A nanobody against a bacterial aldolase, step by step

The target is a protein from Alphaproteobacteria annotated as 2,4-dihydroxyhept-2-ene-1,7-dioic acid aldolase, or possibly one domain of it. The site is a mostly helical surface with an adjoining loop, and the binder is a 115-residue nanobody.

Target sequence: MTLTAHVPTGHASRYLQQLCKHWGHKFETDFDAQQGRIALPMGAVRMTAAPEALTVTIEPKGDADVEQFKQVVVAHLDRFAFREGPLTFDWQ

Starting nanobody: QLQLVESGGGLVQAGGSMRLSCAASRNIISDVMGWHRQAPGKQRELVAKIDGDYTSDADSVKGRFTISRDNTKNTVYLQMNSLKVEDTAVYYCAALDLEKSYLYWGQGTQVTVSS

Residues are numbered sequentially along each chain, without an antibody numbering scheme. Every structure and outcome here is computed, and nothing has been measured.

The target's helices present aromatic side chains (H22, W23, H76, F80, F82), charged ones (K26, D78, R79), and a small nonpolar patch (V72, A75) beside Q68 and Q71. Its loop includes G85, P86 and W91. The starting nanobody reaches target R79 with all three binding loops, CDR1 to CDR3. CDR2 also meets target D78 and F82, while CDR3 extends across target W23, K26 and Q68 to H76. Each step modifies the current lead, the best design so far, and is ranked against it.

Step 1 makes the replacement L98W in CDR3, where the leucine rests against target R79. The variant ranks far better and becomes the current lead. The tryptophan keeps that contact and also reaches target H22, H76 and F80, although binder Y102 draws away from target Q68. The broad indole ring probably suits this aromatic cluster, covering surface that leucine leaves open.

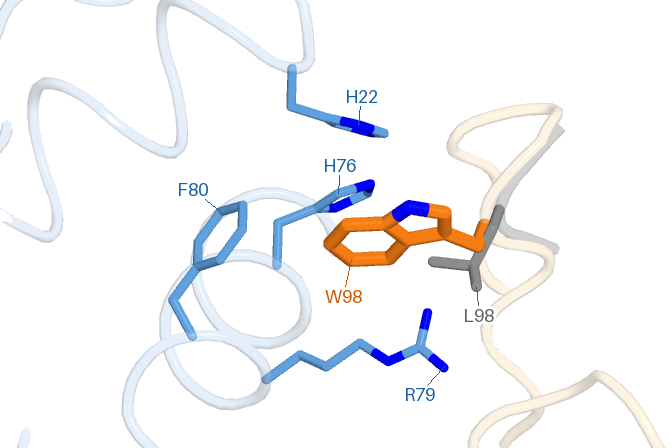
L98W beside target H22, H76, R79 and F80, with the old side chain in gray, the new one in orange and target residues in blue. Only one of the repeated predictions is pictured each time, with dashes for its possible hydrogen bonds; the text goes by what most predictions agree on, which may be fewer bonds.

Step 2 combines D51W and L103Y. In CDR2, D51 forms a salt bridge with target R79. In CDR3, L103 lies against target Q71, V72 and A75, with a backbone hydrogen bond to Q68. This pair ranks worse. W51 contacts target R79 and F82 but cannot pair charges, Y103 loses target V72, and binder K49, Y54 and W105 lose hydrogen bonds, though K49 gains a salt bridge to target D78. Either replacement could be responsible.

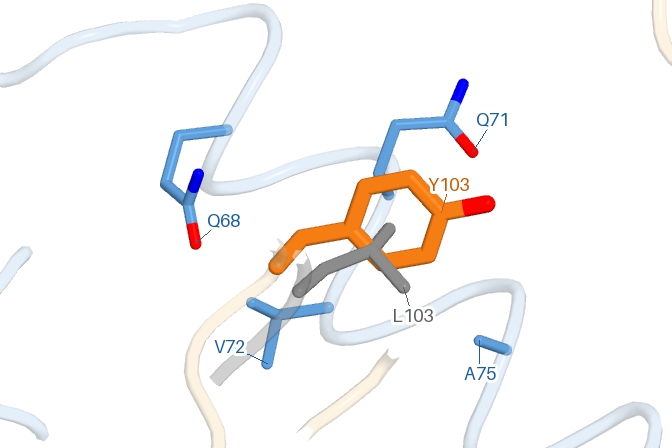
L103Y with target Q68, Q71, V72 and A75.

Step 3 brings K49H and Y54V to CDR2. K49 hydrogen-bonds to the backbone of target D78, and Y54 to that of target F82, which it also leans on. The result ranks better, and both replacements are carried forward. Those hydrogen bonds disappear, but H49 fits against target D78 and F82, and V54 stays on F82. Binder D51 and S56 now meet target F82 too, and framework L46 reaches target D78. Closer packing may outweigh the lost bonds, though neither replacement can be credited alone.

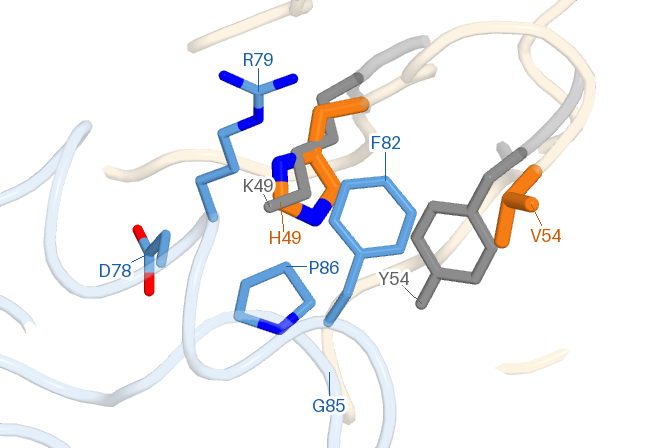
K49H and Y54V near target D78, R79, F82, G85 and P86.

Step 4 tries W98S and Y102H in CDR3. W98 covers target H22, H76, R79 and F80, whereas Y102 only grazes target Q68. The design ranks far worse, and no reliable placement on the target is predicted. Losing the large ring is the likelier cause, since the tyrosine makes so little contact.

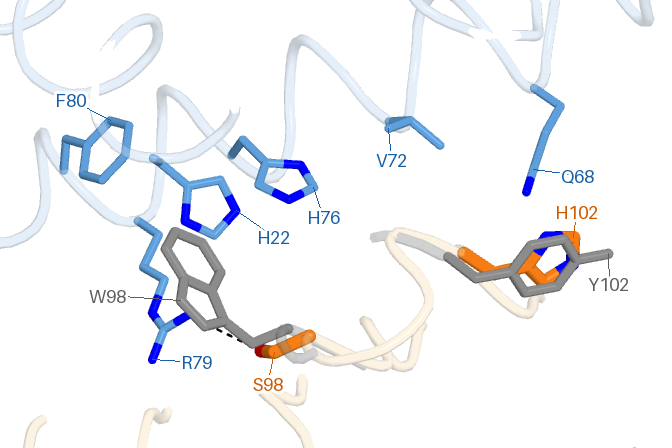
W98S and Y102H with target H22, Q68, V72, H76, R79 and F80.

In step 5, D51E lengthens the acid that pairs with target R79 and touches F82, while L103K replaces the leucine on target Q71, V72 and A75. Together they rank far worse, leaving the binding arrangement uncertain. Lysine would bring a charge onto a nonpolar patch, and glutamate might overshoot the salt bridge.

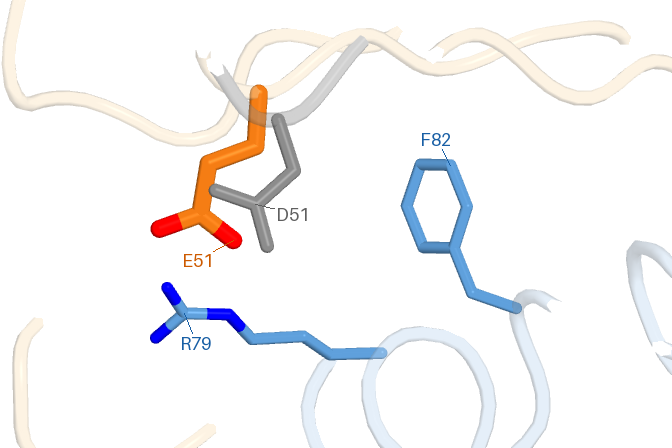
D51E by target R79 and F82, with the variant laid onto the earlier design's pose.

Step 6 pairs S101A with L103T. In CDR3, S101 touches and hydrogen-bonds to target W23, and L103 covers the patch around target V72. The variant ranks far worse and has no dependable docked structure. Alanine lacks serine's hydroxyl, and threonine is shorter and more polar than leucine, so both contacts could suffer.

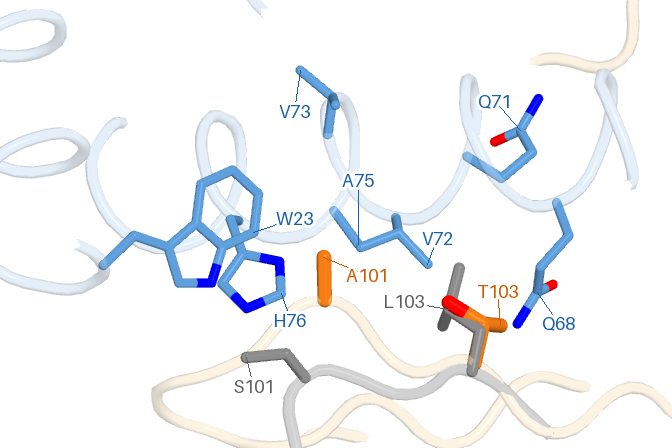
S101A and L103T overlaid on the earlier design's pose, near target W23, Q68, Q71, V72 and A75.

Step 7 is W98L, returning leucine to the position where tryptophan spans target H22, H76, R79 and F80. It ranks about the same, so the current lead keeps W98. Of that cluster, leucine retains only R79, but binder E99 gains a salt bridge with target K26 and binder Y102 regains target Q68, which may compensate. Compared with step 1, this suggests that a residue's value depends on the rest of the interface.

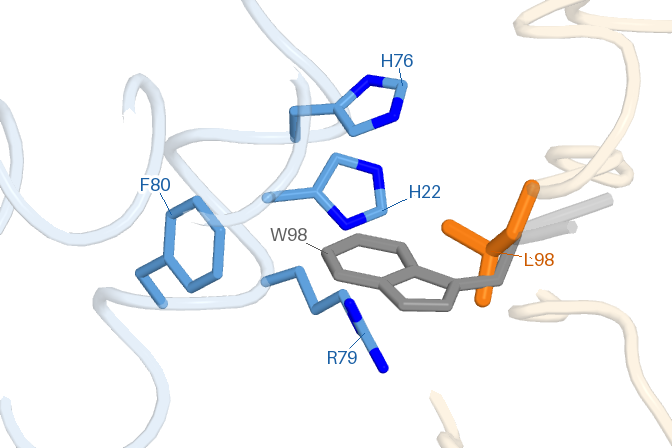
W98L among target H22, H76, R79 and F80.

Step 8 applies D51W and W98T, changing both the salt-bridge partner of target R79 and the ring on the neighboring aromatic cluster. The combination ranks far worse. W51 lies against target R79 and F82, T98 reaches only R79, and binder L103 slips off target V72. Giving up charge pairing and ring packing together plausibly explains the drop.

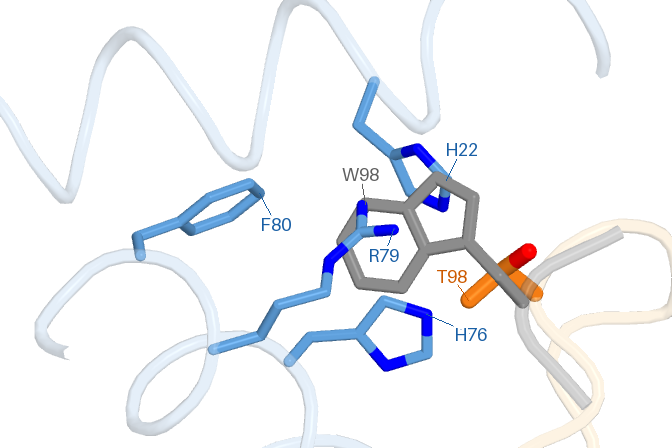
W98T with target H22, H76, R79 and F80.

Step 9 introduces D31Y in CDR1 and Y102F in CDR3. D31 has no consistent contact with the target, and Y102 just brushes target Q68. This design ranks better and takes over as the current lead. Y31 still has no steady partner, and F102 only skims target Q68 and V72. Framework R44 gains a backbone hydrogen bond to target Q71, while binder H49, D51 and S56 ease off target F82. These contacts do not clearly explain the gain.

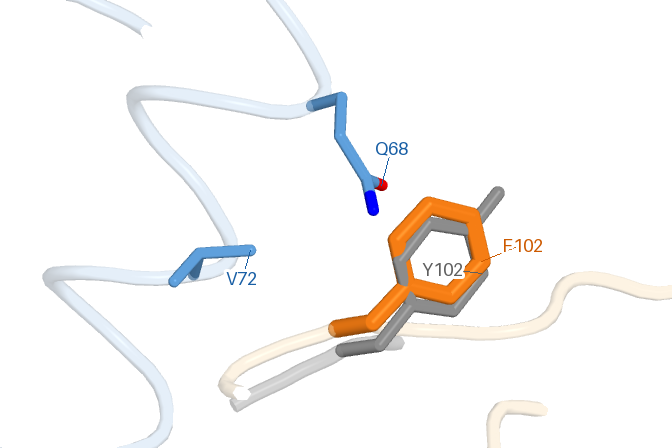
Y102F near target Q68 and V72.

Step 10 puts L96F and S101F into CDR3, where L96 rests on target A75 and S101 hydrogen-bonds to target W23. The outcome is a far worse rank. F96 adds target H76, and F101 spreads over target W23, F27, L40, M42 and V72. However, the bond to W23 is gone, as are the backbone bonds from binder E99 and R44. Extra nonpolar contact apparently fails to make up for the disturbed polar ones.

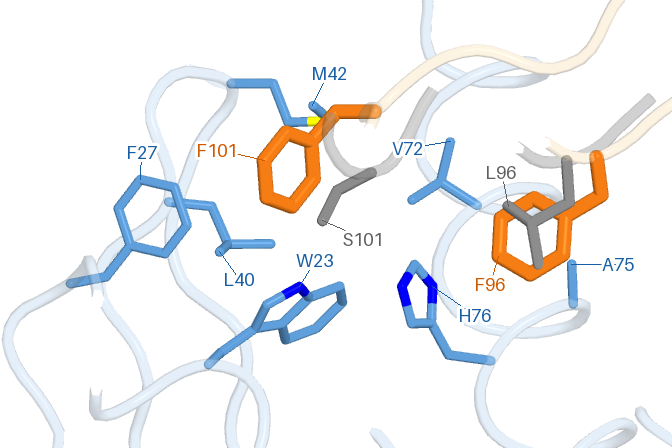
S101F and L96F among target W23, F27, L40, M42, V72, A75 and H76.

Step 11 makes D51N and S56R in CDR2. D51 pairs with target R79, and S56 lightly touches target F82, G85 and P86. The variant ranks far worse. R56 settles onto those same residues and hydrogen-bonds to the F82 backbone, but N51 hardly reaches target R79, and binder A58 leaves target P86. Asparagine resembles aspartate without its charge, so the missing salt bridge is the main suspect.

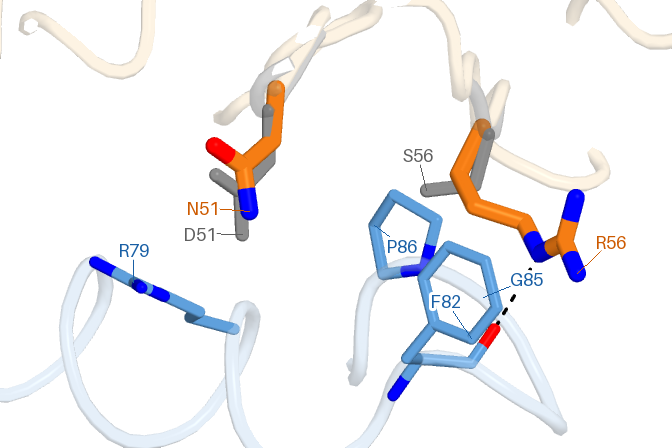
S56R and D51N with target R79, F82, G85 and P86.

Step 12 joins H49N to W98E, replacing the histidine against target D78 and the tryptophan on the aromatic cluster. It ranks far worse, with no trustworthy model of the complex. Although target R79 might attract glutamate, a flexible acid probably substitutes poorly for a large nonpolar surface. H49N may contribute as well.

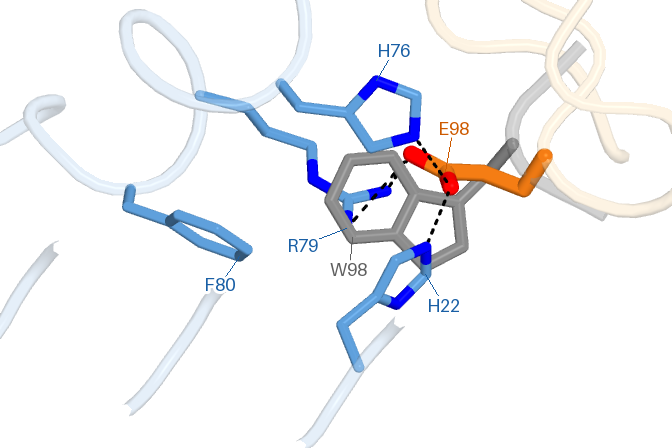
W98E beside target H22, H76, R79 and F80.

Step 13 tests S56A and E99R. S56 skims target F82, G85 and P86, while E99 in CDR3 hydrogen-bonds through its backbone to target K26. The ranking is essentially unchanged, and neither replacement is kept. A56 packs against target F82, as do binder H49 and D51, and R99 preserves the backbone bond. That bond needs no particular side chain, which may be why the charge reversal is tolerated.

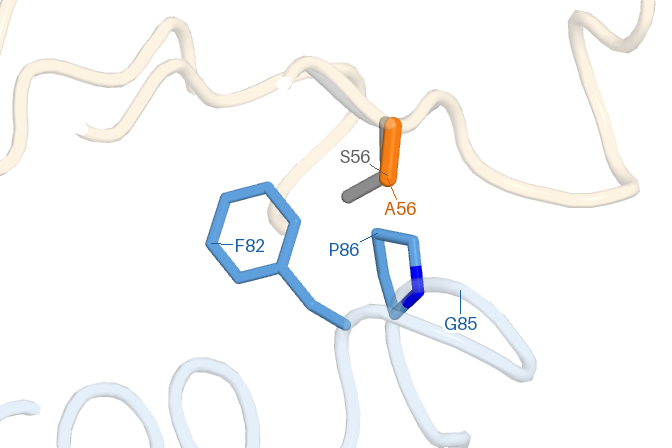
S56A near target F82, G85 and P86.

Step 14 changes only the ring that covers target H22, H76, R79 and F80, through W98F. This ranks worse. Phenylalanine touches the same residues and adds a backbone hydrogen bond to H22, while binder R44 loses its bond to target Q71. Size alone is an unlikely explanation, because leucine holds level in step 7. A shift in how the nanobody sits may matter.

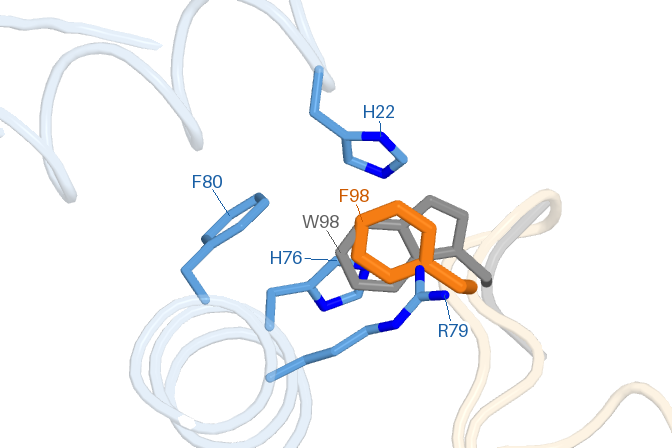
W98F among target H22, H76, R79 and F80.

Step 15 combines D51R, at the salt bridge to target R79, with E99D, at the backbone bond to target K26. The pair ranks far worse. D99 keeps its bond, but R51 places a positive charge close to target R79, and V32 in CDR1 loses contact with that arginine. Repulsion replacing attraction is the likely cause.

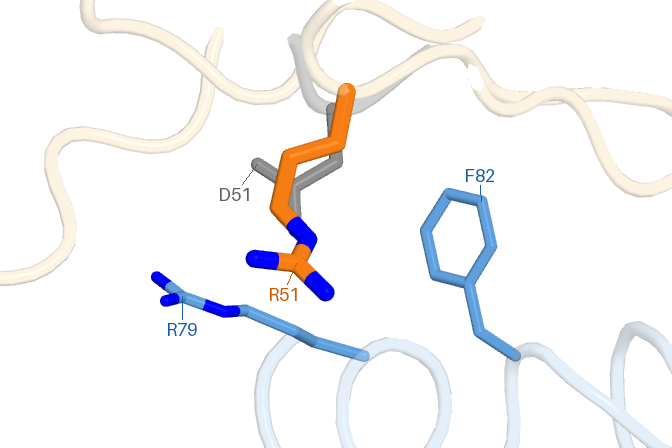
D51R next to target R79 and F82.

In step 16, S101I replaces the serine bonded to target W23, and L103S replaces the leucine on target Q71, V72 and A75. The design ranks far worse, and its position on the target is unresolved. As in step 6, a hydroxyl and a nonpolar contact are removed together, so their effects cannot be separated.

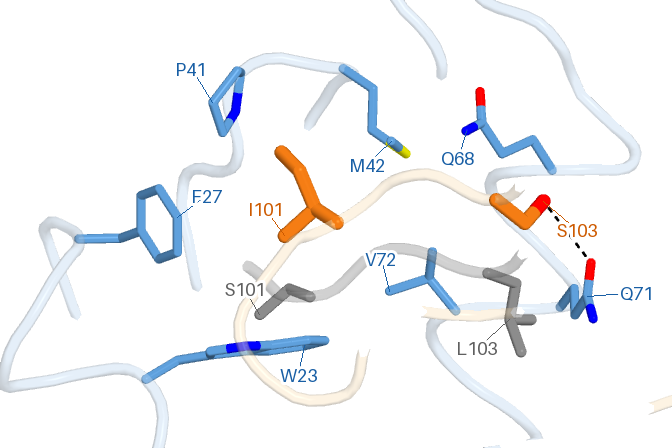
S101I and L103S with target W23, F27, P41, M42, Q68, Q71 and V72.

Step 17 makes D57F and W98Q. D57 in CDR2 is in marginal contact with target P86, while W98 lies across the aromatic cluster. This variant ranks far worse and yields no convincing complex. Polar glutamine probably suits the cluster poorly, in line with the serine, threonine and glutamate variants, although each of these carries a second replacement.

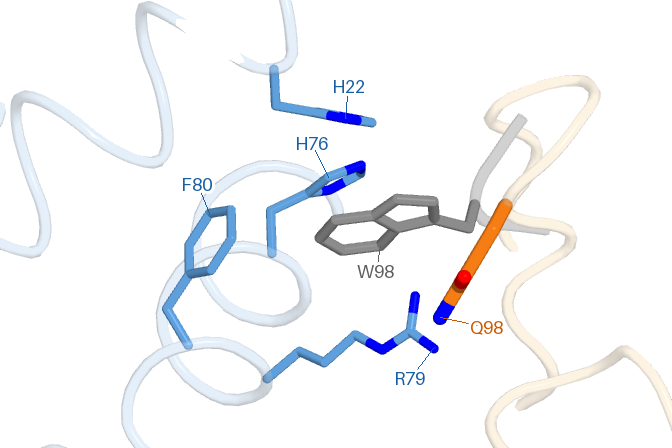
W98Q superimposed on the earlier design's pose, with target H22, H76, R79 and F80.

Step 18 is L103F alone, at the leucine that covers target Q71, V72 and A75 and bonds through its backbone to Q68. It ranks far worse. Phenylalanine keeps these contacts, and binder L96 and S101 gain target H76. Yet framework R44 and W105 lose their hydrogen bonds to target Q71 and Q68, respectively, and binder A58 leaves target P86. The rigid ring may nudge the framework aside, since the W105 bond also disappears with tyrosine here in step 2.

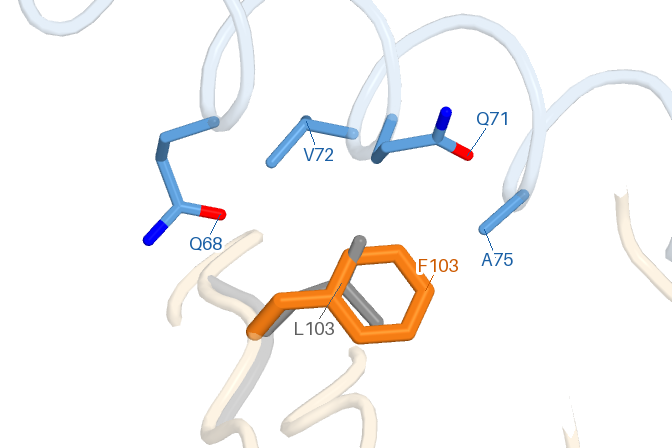
L103F against target Q68, Q71, V72 and A75.

Step 19 pairs D51E with F102D. D51 holds the salt bridge to target R79, and F102 grazes target Q68 and V72. The result ranks far worse, without a reliable binding geometry. Both designs containing E51 fare badly, hinting that length matters alongside charge, but a new acid near nonpolar target V72 could also be responsible.

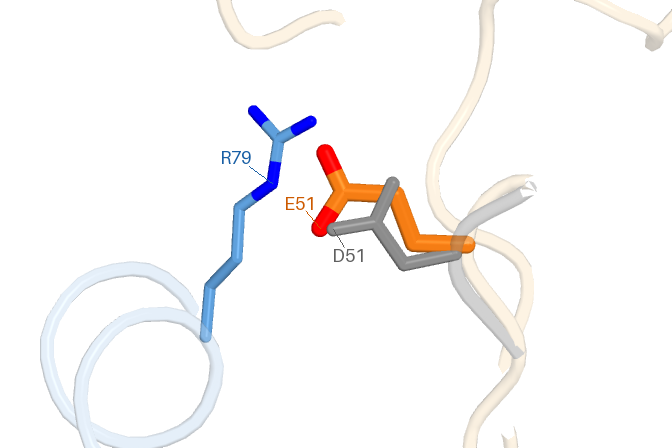
D51E beside target R79, with the variant placed in the earlier design's pose.

The best design overall is the current lead from step 9, carrying D31Y, K49H, Y54V, L98W and Y102F. It ranks far better than the start, and its interface is predicted with confidence.

Final nanobody: QLQLVESGGGLVQAGGSMRLSCAASRNIISYVMGWHRQAPGKQRELVAHIDGDVTSDADSVKGRFTISRDNTKNTVYLQMNSLKVEDTAVYYCAALDWEKSFLYWGQGTQVTVSS

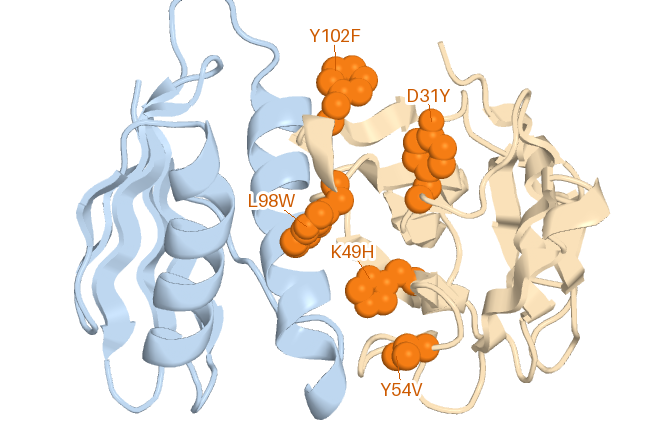
The whole final complex, with the target in pale blue, the binder in pale orange and side chains that differ from the start as orange spheres.

The predictions favor a binder that surrounds target R79, with aspartate at binder position 51 for the salt bridge and a large nonpolar side chain at 98. Tryptophan there also covers target H22, H76 and F80. Leucine matches it in one background, while phenylalanine ranks worse. Further along CDR3, the favored residues are a small hydrogen-bonding serine at 101 for target W23 and leucine at 103 for target Q71, V72 and A75, with framework R44 and W105 bonding nearby. The binder pairs H49 with V54 and Y31 with F102 each help, though their members are never tested separately, and positions 56 and 99 tolerate some change.

The predictions disfavor removing, reversing or extending the charge at binder position 51, polar residues at 98 or 103, an aromatic ring at 103, and added bulk at 96 and 101 together. Much of that evidence comes from paired replacements, so individual blame remains tentative. On this target, preserving the salt bridge and the hydrogen bonds around CDR3 appears to do more for predicted binding than simply touching more surface.